Interviewer: What is the target? I have its sequence and that of the starting binder, a nanobody, both numbered straight along the chain.
Target sequence: MSAKNPKCIEFGMTVRVIREGLGFSQEAFADRAQVHRTYIGGIERGERNPTLTMIHRLAGALGVPPGRLFEPDDGFGVEKVR
Starting nanobody sequence: DVQLVESGGGLVQAGGSLRLSCAASGFTFSDYYMYWGRQAPGKGREWVSGIIPDGSLRAYASSVKGRFTISRDNAKNTLYLQMNNLKPEDTALYYCVKPKSKDYGGGFQDSKYYYWGQGTQVTVSS

Predicted starting complex, target first:
Amino acid sequence: MSAKNPKCIEFGMTVRVIREGLGFSQEAFADRAQVHRTYIGGIERGERNPTLTMIHRLAGALGVPPGRLFEPDDGFGVEKVR
Amino acid sequence: DVQLVESGGGLVQAGGSLRLSCAASGFTFSDYYMYWGRQAPGKGREWVSGIIPDGSLRAYASSVKGRFTISRDNAKNTLYLQMNNLKPEDTALYYCVKPKSKDYGGGFQDSKYYYWGQGTQVTVSS
Repeated sequence: MSAKNPKCIEFGMTVRVIREGLGFSQEAFADRAQVHRTYIGGIERGERNPTLTMIHRLAGALGVPPGRLFEPDDGFGVEKVR
Repeated sequence: DVQLVESGGGLVQAGGSLRLSCAASGFTFSDYYMYWGRQAPGKGREWVSGIIPDGSLRAYASSVKGRFTISRDNAKNTLYLQMNNLKPEDTALYYCVKPKSKDYGGGFQDSKYYYWGQGTQVTVSS
């Protein structure tokens, strides 16, 4: 209801850019993660705060280790502008 | 009509810098994620960098991180890419890229989900 959590926004952008780079539509990604496409949309927009087990499912669906979703600088790095 | 007009490309020696610009029109620029893509000769289109609508978060492909900086000026409807320490492998046609929807999207190379500009050529000689 209030402003989105910055952690969820950062996570959402990371998921979005990895998915786009791998060539998945949101629908295809949702199928692999066994969730509805609107859940993926909400994740990518930073509107949802996924559980630990959901984070692991999302990473598995993208074919990356879960840690990749938390901005290691070995791939699609996300950075804040100050 | 959506229009994306890139400029700022050119011929530069390795180690040099260029700044690309994209003048955007035909949509509410500040509502959209914006991207730079590129296509090297004989290769597919490659995601290079992206930026969130308000400009507060930026993302980069590993091959350009630390050398390229994406930015946007929402008051001028303009997207930028500052490219430093250029390498011959950066030689490509560089495109300004806009998703067609704020709410859903596809793979980056899927043209049914994205508008691509005409591109601006960057050539890096060794």

Designer: It is a bacterial protein domain of the HTH cro/C1 type, a helical fold best known for binding DNA. The shapes and the verdicts I describe all come from a structure prediction model; none was measured, and whether any design really binds is unknown.

Interviewer: Where does the nanobody sit?

Designer: On two neighbouring surfaces. One is helical, with the target's I9, E10, M13, R16, V17, R19 and E20, plus R37 and R45 further along. The other is the strand from F76 to V81. CDR2 pairs its backbone with that strand and lays L57 across both surfaces. CDR1 brings Y33 and Y35 to R16 and E20, while CDR3 runs past E20, F24 and Q26.

Interviewer: Say whether G50A+G107F+F108L raises predicted binding.

Designer: It doesn't; the model expects weaker binding. In the start, CDR2's G50 only grazes the target's M13, while CDR3's G107 and F108 bond through their backbones to F24 and E20. The model finds no reliable placement for the variant, so there are no new contacts to read. Bulky phenylalanine in place of a glycine may crowd the loop, but the mutations came together and none can be blamed alone.

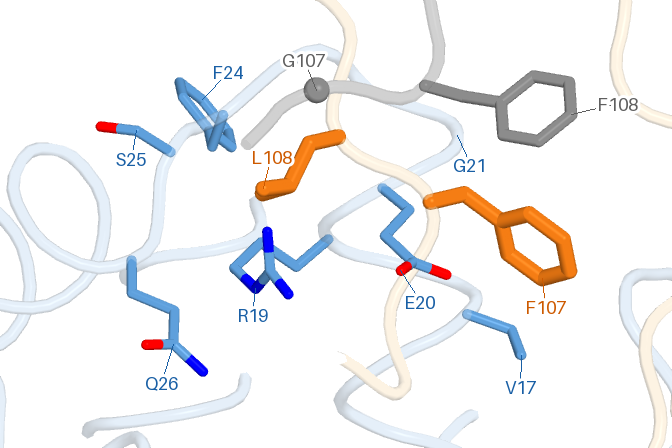
G107F and F108L laid onto the earlier design's pose near the target's V17, E20 and F24, with old side chains gray, new ones orange and target residues blue. In every panel, a dashed line is a polar contact in that particular model; some don't hold up in repeat predictions, and the text doesn't count them.

Interviewer: Would Y33L strengthen how the binder is predicted to grip the target?

Designer: No, the predicted grip weakens. Y33, in CDR1, lies against the target's R16, and with leucine the model can't settle on a pose. Leucine is greasy but has no aromatic ring, and a flat ring is probably the better partner for R16's long, charged side chain.

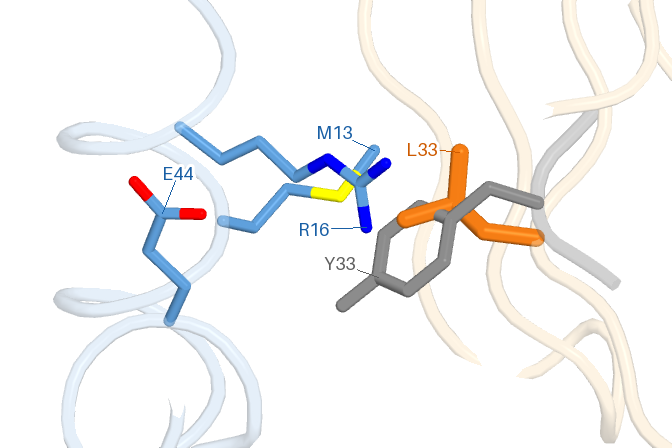
Y33L beside the target's M13, R16 and E44.

Interviewer: True or false: G50A alone makes the nanobody a weaker predicted binder.

Designer: False, it is predicted to become a stronger one. G50 just grazes M13; A50 lightly touches both M13 and V17, and Y33 now rests on M13 too. The likely reason is that a small greasy methyl group suits this greasy spot. G50A joins the running best.

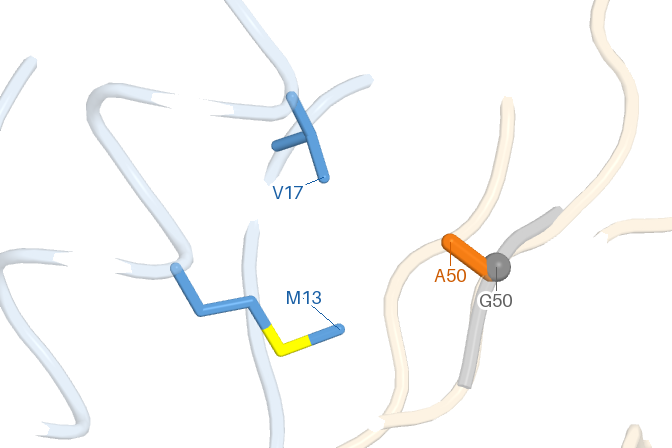
G50A beside the target's M13 and V17.

Interviewer: Say whether G106D raises predicted binding.

Designer: It doesn't; predicted binding drops sharply. G106 is in CDR3, where its backbone hydrogen-bonds to the target's R19. With aspartate the model no longer gives a dependable pose. An acid might be expected to like R19, so my inference is that the trouble is the added side chain where the loop had none.

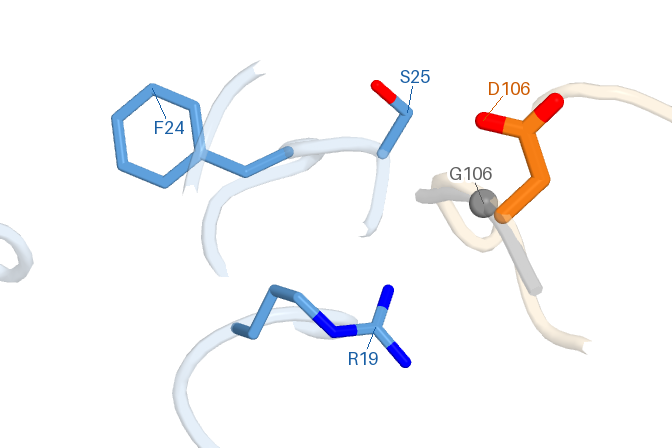
G106D beside the target's R19, F24 and S25.

Interviewer: Would R58A strengthen the predicted grip?

Designer: No, it stays roughly where it was. R58, in CDR2, pairs its backbone with the target's E79 and lays its side chain on V81. A58 keeps the backbone pairing and loses the side-chain contact, and L57 drifts off M13. Presumably the backbone does most of the work here. The running best is unchanged.

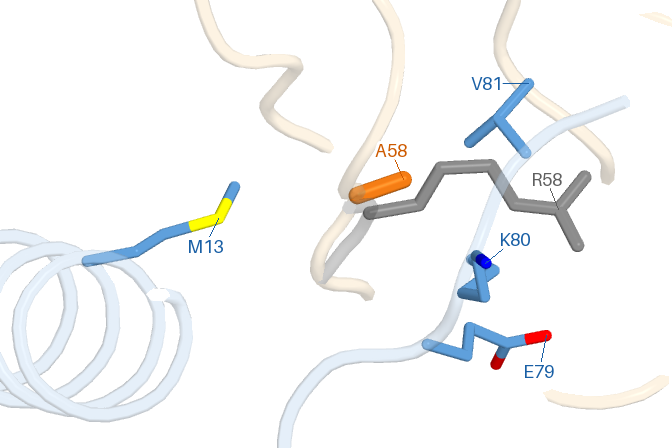
R58A beside the target's M13, E79, K80 and V81.

Interviewer: True or false: S111D makes the nanobody a weaker predicted binder.

Designer: False; its predicted binding barely shifts. S111 is a CDR3 residue with no lasting contact to the target, and D111 has none either. Small changes appear at Y60, S62 and K65, but a residue this far from the target probably has little say. The mutation isn't kept.

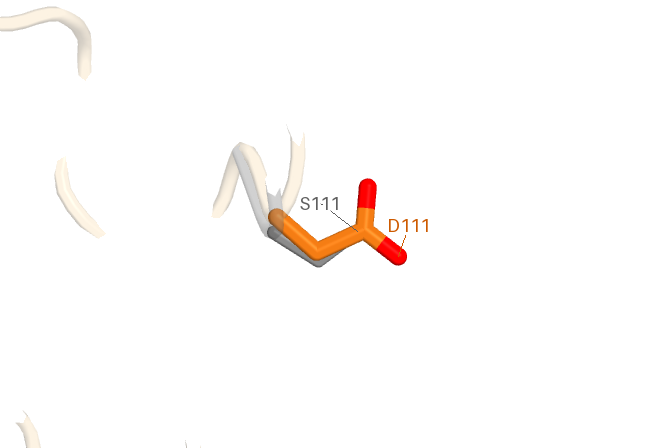
S111D, with no target residue close enough to be drawn.

Interviewer: Say whether I52L raises predicted binding.

Designer: It doesn't; it lowers it. I52, in CDR2, skims the target's I9 and M13. L52 settles more firmly on M13, and backbone hydrogen bonds appear from Y60 to G77 and from G105 to Q26. Those contacts look better, not worse, so they don't explain the result.

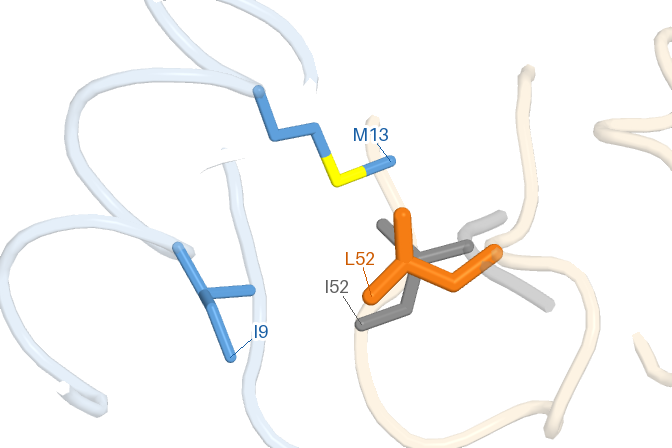
I52L beside the target's I9 and M13.

Interviewer: Would L57Y+Y104N strengthen the predicted grip?

Designer: Yes, the model ranks it stronger. In CDR2, L57 covers I9, E10, M13, V78 and K80; Y57 stays on I9, E10 and K80 and swaps M13 and V78 for E79. In CDR3, Y104 only brushes Q26, whereas N104 hydrogen-bonds to E27 and lies against R37. A polar side chain plausibly suits that charged pair, but this step can't divide the credit. Both mutations enter the running best.

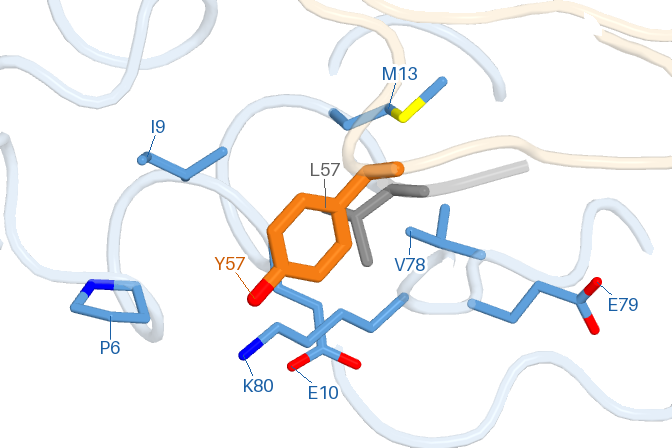
L57Y beside the target's I9, E10, M13, E79 and K80.

Interviewer: True or false: N104S makes the nanobody a weaker predicted binder.

Designer: True, and by a wide margin in the model. N104's hydrogen bond to E27 and its contact with R37 both go; S104 has only a backbone hydrogen bond to Q26. Y113 also leaves S25. Serine is probably too short to do asparagine's job.

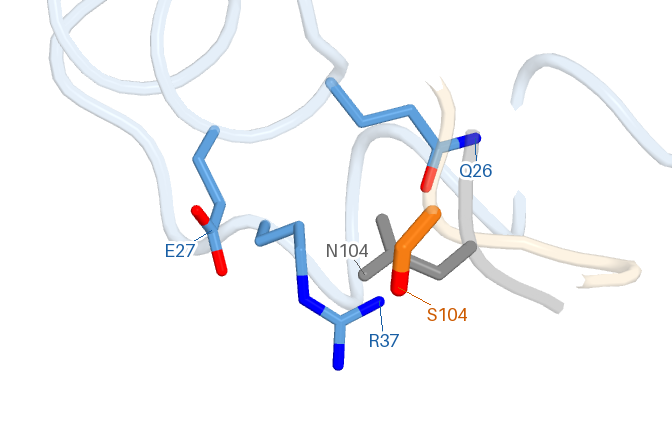
N104S beside the target's Q26, E27 and R37.

Interviewer: Say whether Y33W raises predicted binding.

Designer: It does. W33 rests on the same target residues as Y33 did, M13 and R16. The list of contacts doesn't change, so the gain is likely to come from tryptophan's larger aromatic surface. That agrees with the loss seen when leucine took the ring away. The running best now carries Y33W.

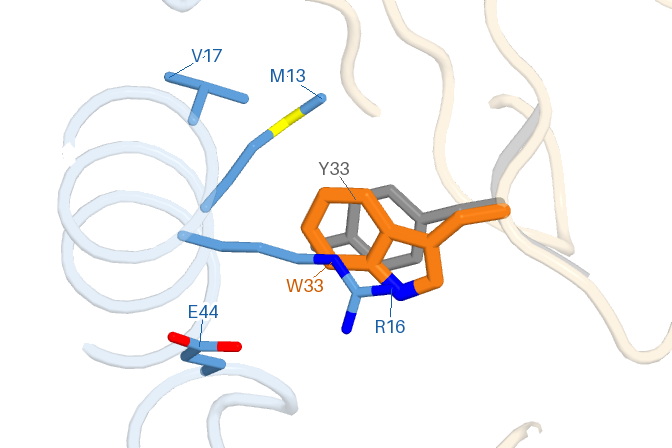
Y33W beside the target's M13, R16 and V17.

Interviewer: Would S56T+Y114I strengthen the predicted grip?

Designer: No, it is predicted to weaken it badly. In CDR2, T56 keeps the backbone pairing that S56 had with V81. In CDR3, Y114 hydrogen-bonds to E20 and I114 touches nothing lasting. G107's backbone bond to F24 disappears as well. Isoleucine can't replace a hydrogen-bonding side chain, which makes Y114I the likelier culprit, though the two weren't separated.

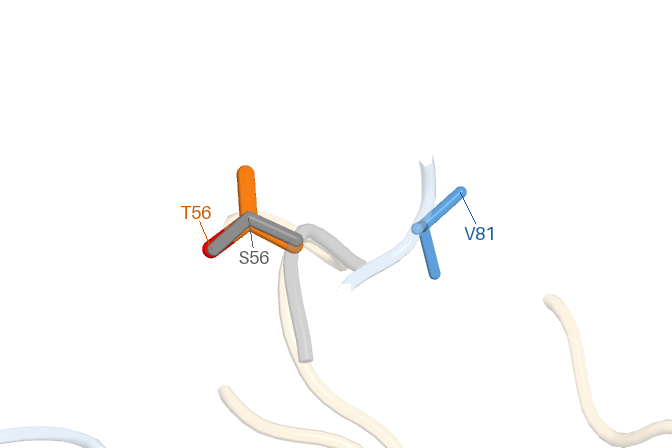
S56T beside the target's V81.

Interviewer: True or false: G107S+F108Y makes the nanobody a weaker predicted binder.

Designer: True, much weaker by the model's ranking. G107 and F108 hold F24 and E20 through their backbones; S107 and Y108 merely skim that area. Backbone bonds from D103 to R37 and from G105 to Q26 vanish too. It looks as if the altered side chains disturb the loop's path, but which matters more is open.

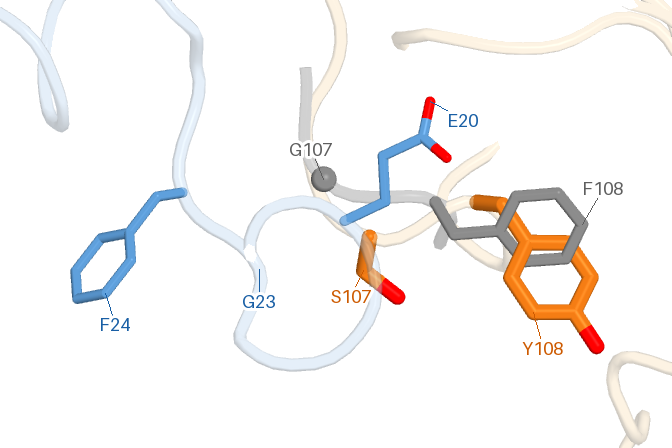
G107S and F108Y beside the target's E20, G23 and F24.

Interviewer: Say whether R58D+Y113M raises predicted binding.

Designer: It doesn't; it lowers it severely in the model. R58 now forms a salt bridge with E79 besides its backbone pairing, and Y113 sits on S25. The variant has no trustworthy pose. Alanine at 58 was tolerated earlier, but aspartate would put a negative charge near E79, a probable source of repulsion. Y113M may contribute as well.

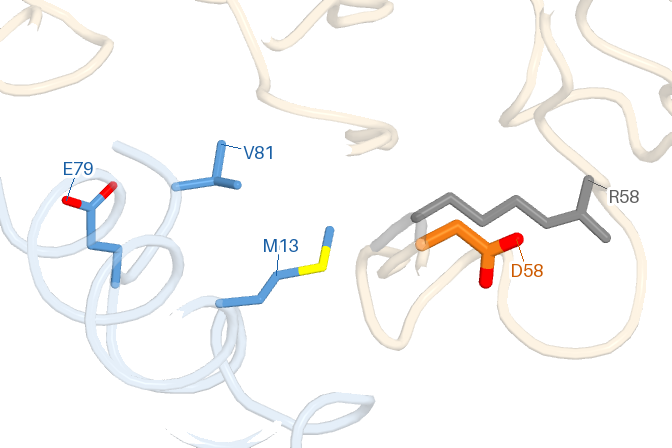
R58D beside the target's M13, E79 and V81.

Interviewer: Would S56T+Y57F+G107L strengthen the predicted grip?

Designer: No, the model has it weaker. T56 keeps its pairing with V81, and F57 still covers I9, E10 and K80, trading E79 for V78. L107 lies on G23, F24 and S25, but G107's backbone bond to F24 is gone, and so is F108's hold on E20. Leucine's bulk in the loop is a reasonable suspect, not a proven one.

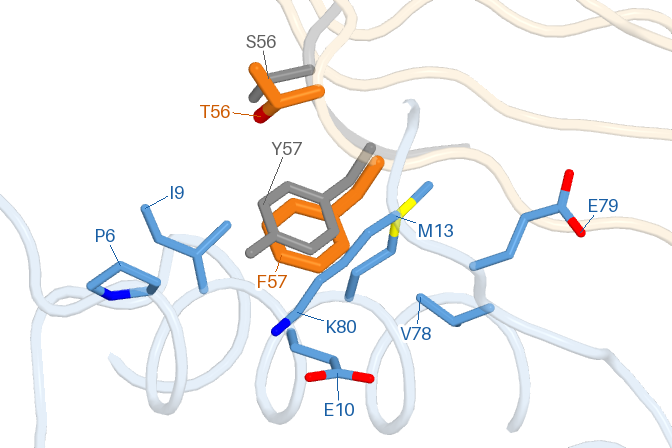
S56T and Y57F beside the target's I9, E10, V78, K80 and V81's neighbourhood.

Interviewer: True or false: A50I+Y57F+G105S makes the nanobody a weaker predicted binder.

Designer: False, it is predicted to become a stronger one. I50 rests squarely on V17, which A50 only touched. F57 now reaches P6 and M13 as well as I9, E10, E79 and K80. In CDR3, S105 keeps G105's backbone pairing with Q26 and adds hydrogen bonds to R16, R19 and E20. Greasy side chains in CDR2 and a small polar one in CDR3 seem to suit their surroundings, but the credit is shared. All the mutations join the running best.

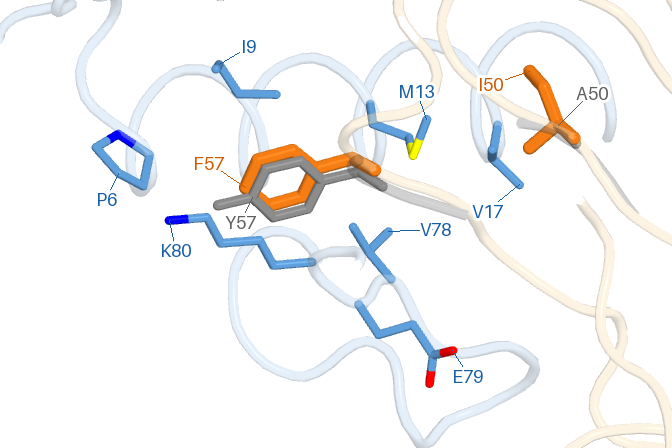
A50I and Y57F beside the target's P6, I9, M13, V17 and K80.

Interviewer: Say whether F57A+R58K raises predicted binding.

Designer: It doesn't; it lowers it. F57 spans a broad patch, while A57 keeps only M13. R58 holds E79 and V81, while K58 just grazes M13 and D73. S56 also loses its backbone pairing with V81. Alanine is probably too small to cover the patch, though R58K could share the blame.

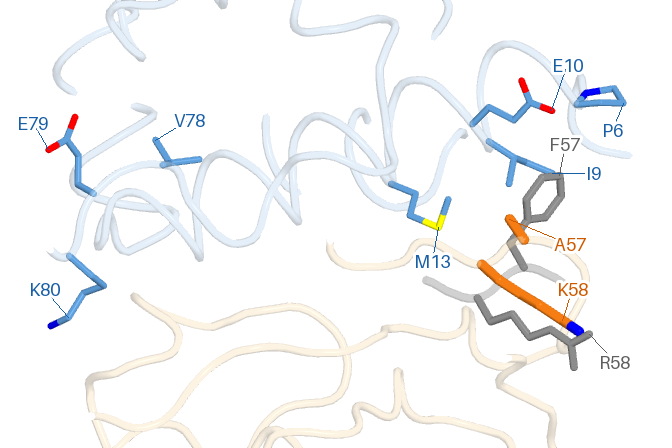
F57A and R58K beside the target's I9, E10, M13, E79 and K80.

Interviewer: Would I52T+S105N+G107D strengthen the predicted grip?

Designer: No, the predicted grip weakens greatly. T52 loses I52's light touch on I9. S105 hydrogen-bonds to R16, R19 and E20, but N105 only skims S25 and Q26. D107 brushes G23 alone, and N104 lets go of E27. Losing serine's hydrogen bonds likely hurts, but the mutations can't be told apart.

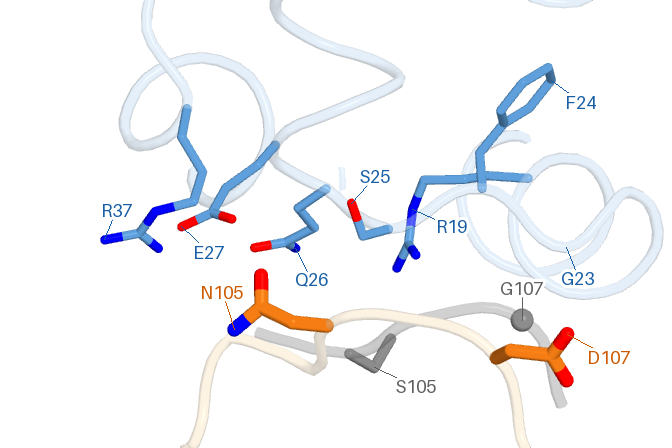
S105N and G107D beside the target's R19, G23, F24 and Q26.

Interviewer: True or false: G106S makes the nanobody a weaker predicted binder.

Designer: True, it is predicted to be weaker. G106 lightly touches R19, E20, F24 and S25. S106 gains a backbone hydrogen bond to R19 and a firmer seat on S25, so the contacts don't account for the loss. Along with G106D, it suggests that even a small side chain is unwelcome here.

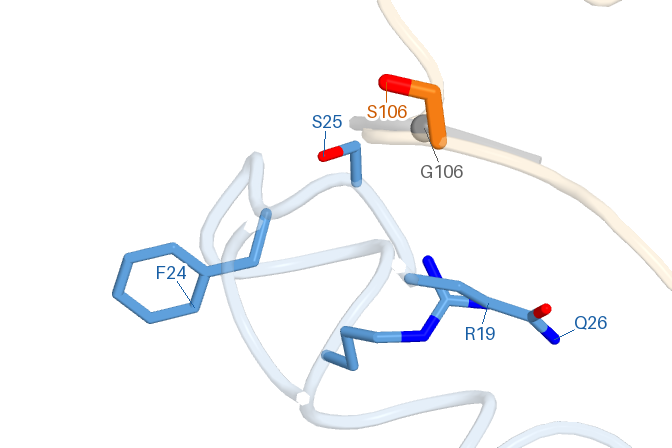
G106S beside the target's R19, F24, S25 and Q26.

Interviewer: Say whether N104R+Y113N raises predicted binding.

Designer: It doesn't; the model puts it lower. R104 trades N104's hydrogen bond to E27 for a salt bridge, but it also lies close to R37, another positive charge. D103 loses its salt bridge with R37, and N113 drops Y113's light touch on S25. Repulsion from R37 may cancel the gain at E27, with Y113N a possible contributor.

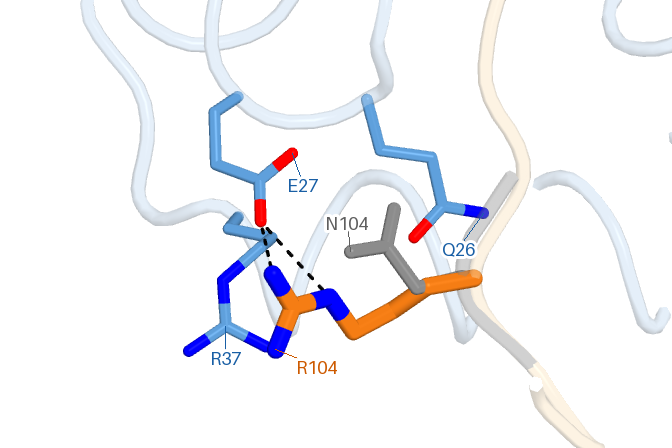
N104R beside the target's Q26, E27 and R37.

Interviewer: Which design comes out on top, then?

Designer: The one from the A50I+Y57F+G105S step. Against the start it carries Y33W, G50I, L57F, Y104N and G105S, and it is predicted to bind far more strongly.
Final nanobody sequence: DVQLVESGGGLVQAGGSLRLSCAASGFTFSDYWMYWGRQAPGKGREWVSIIIPDGSFRAYASSVKGRFTISRDNAKNTLYLQMNNLKPEDTALYYCVKPKSKDNSGGFQDSKYYYWGQGTQVTVSS

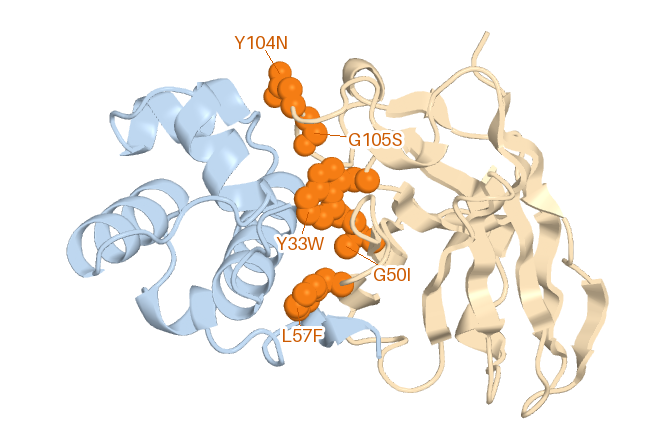
The whole final complex, target pale blue and nanobody pale orange, with the side chains that differ from the start as orange spheres.

Interviewer: What does this target want from a binder?

Designer: The predictions favor a large aromatic side chain at 33, over M13 and R16: tryptophan ranks above tyrosine, and leucine falls below it. At 50, beside M13 and V17, they favor a greasy side chain. Alanine beats glycine on its own, while isoleucine's case rests on a joint step. At 57, a broad side chain should cover the patch around I9, E10 and K80. Tyrosine and phenylalanine both appear in gains and alanine in a loss, always in company.

Interviewer: And in CDR3?

Designer: Small and polar, placed with care. Asparagine at 104 suits E27 and R37; serine does far worse, and arginine also loses, though alongside Y113N. Serine at 105 looks well matched to R16, R19 and E20, again from a joint step. Y114 seems worth keeping for its hydrogen bond to E20.

Interviewer: What should a designer avoid?

Designer: Side chains at 106, where both aspartate and serine lose on their own. Leave G107 alone too: every replacement comes with a loss, though never tested singly. Keep I52, since leucine is predicted to be worse. At 58, the backbone pairing with E79 appears to matter more than the side chain, because alanine is tolerated, but an acid facing E79 is a poor bet.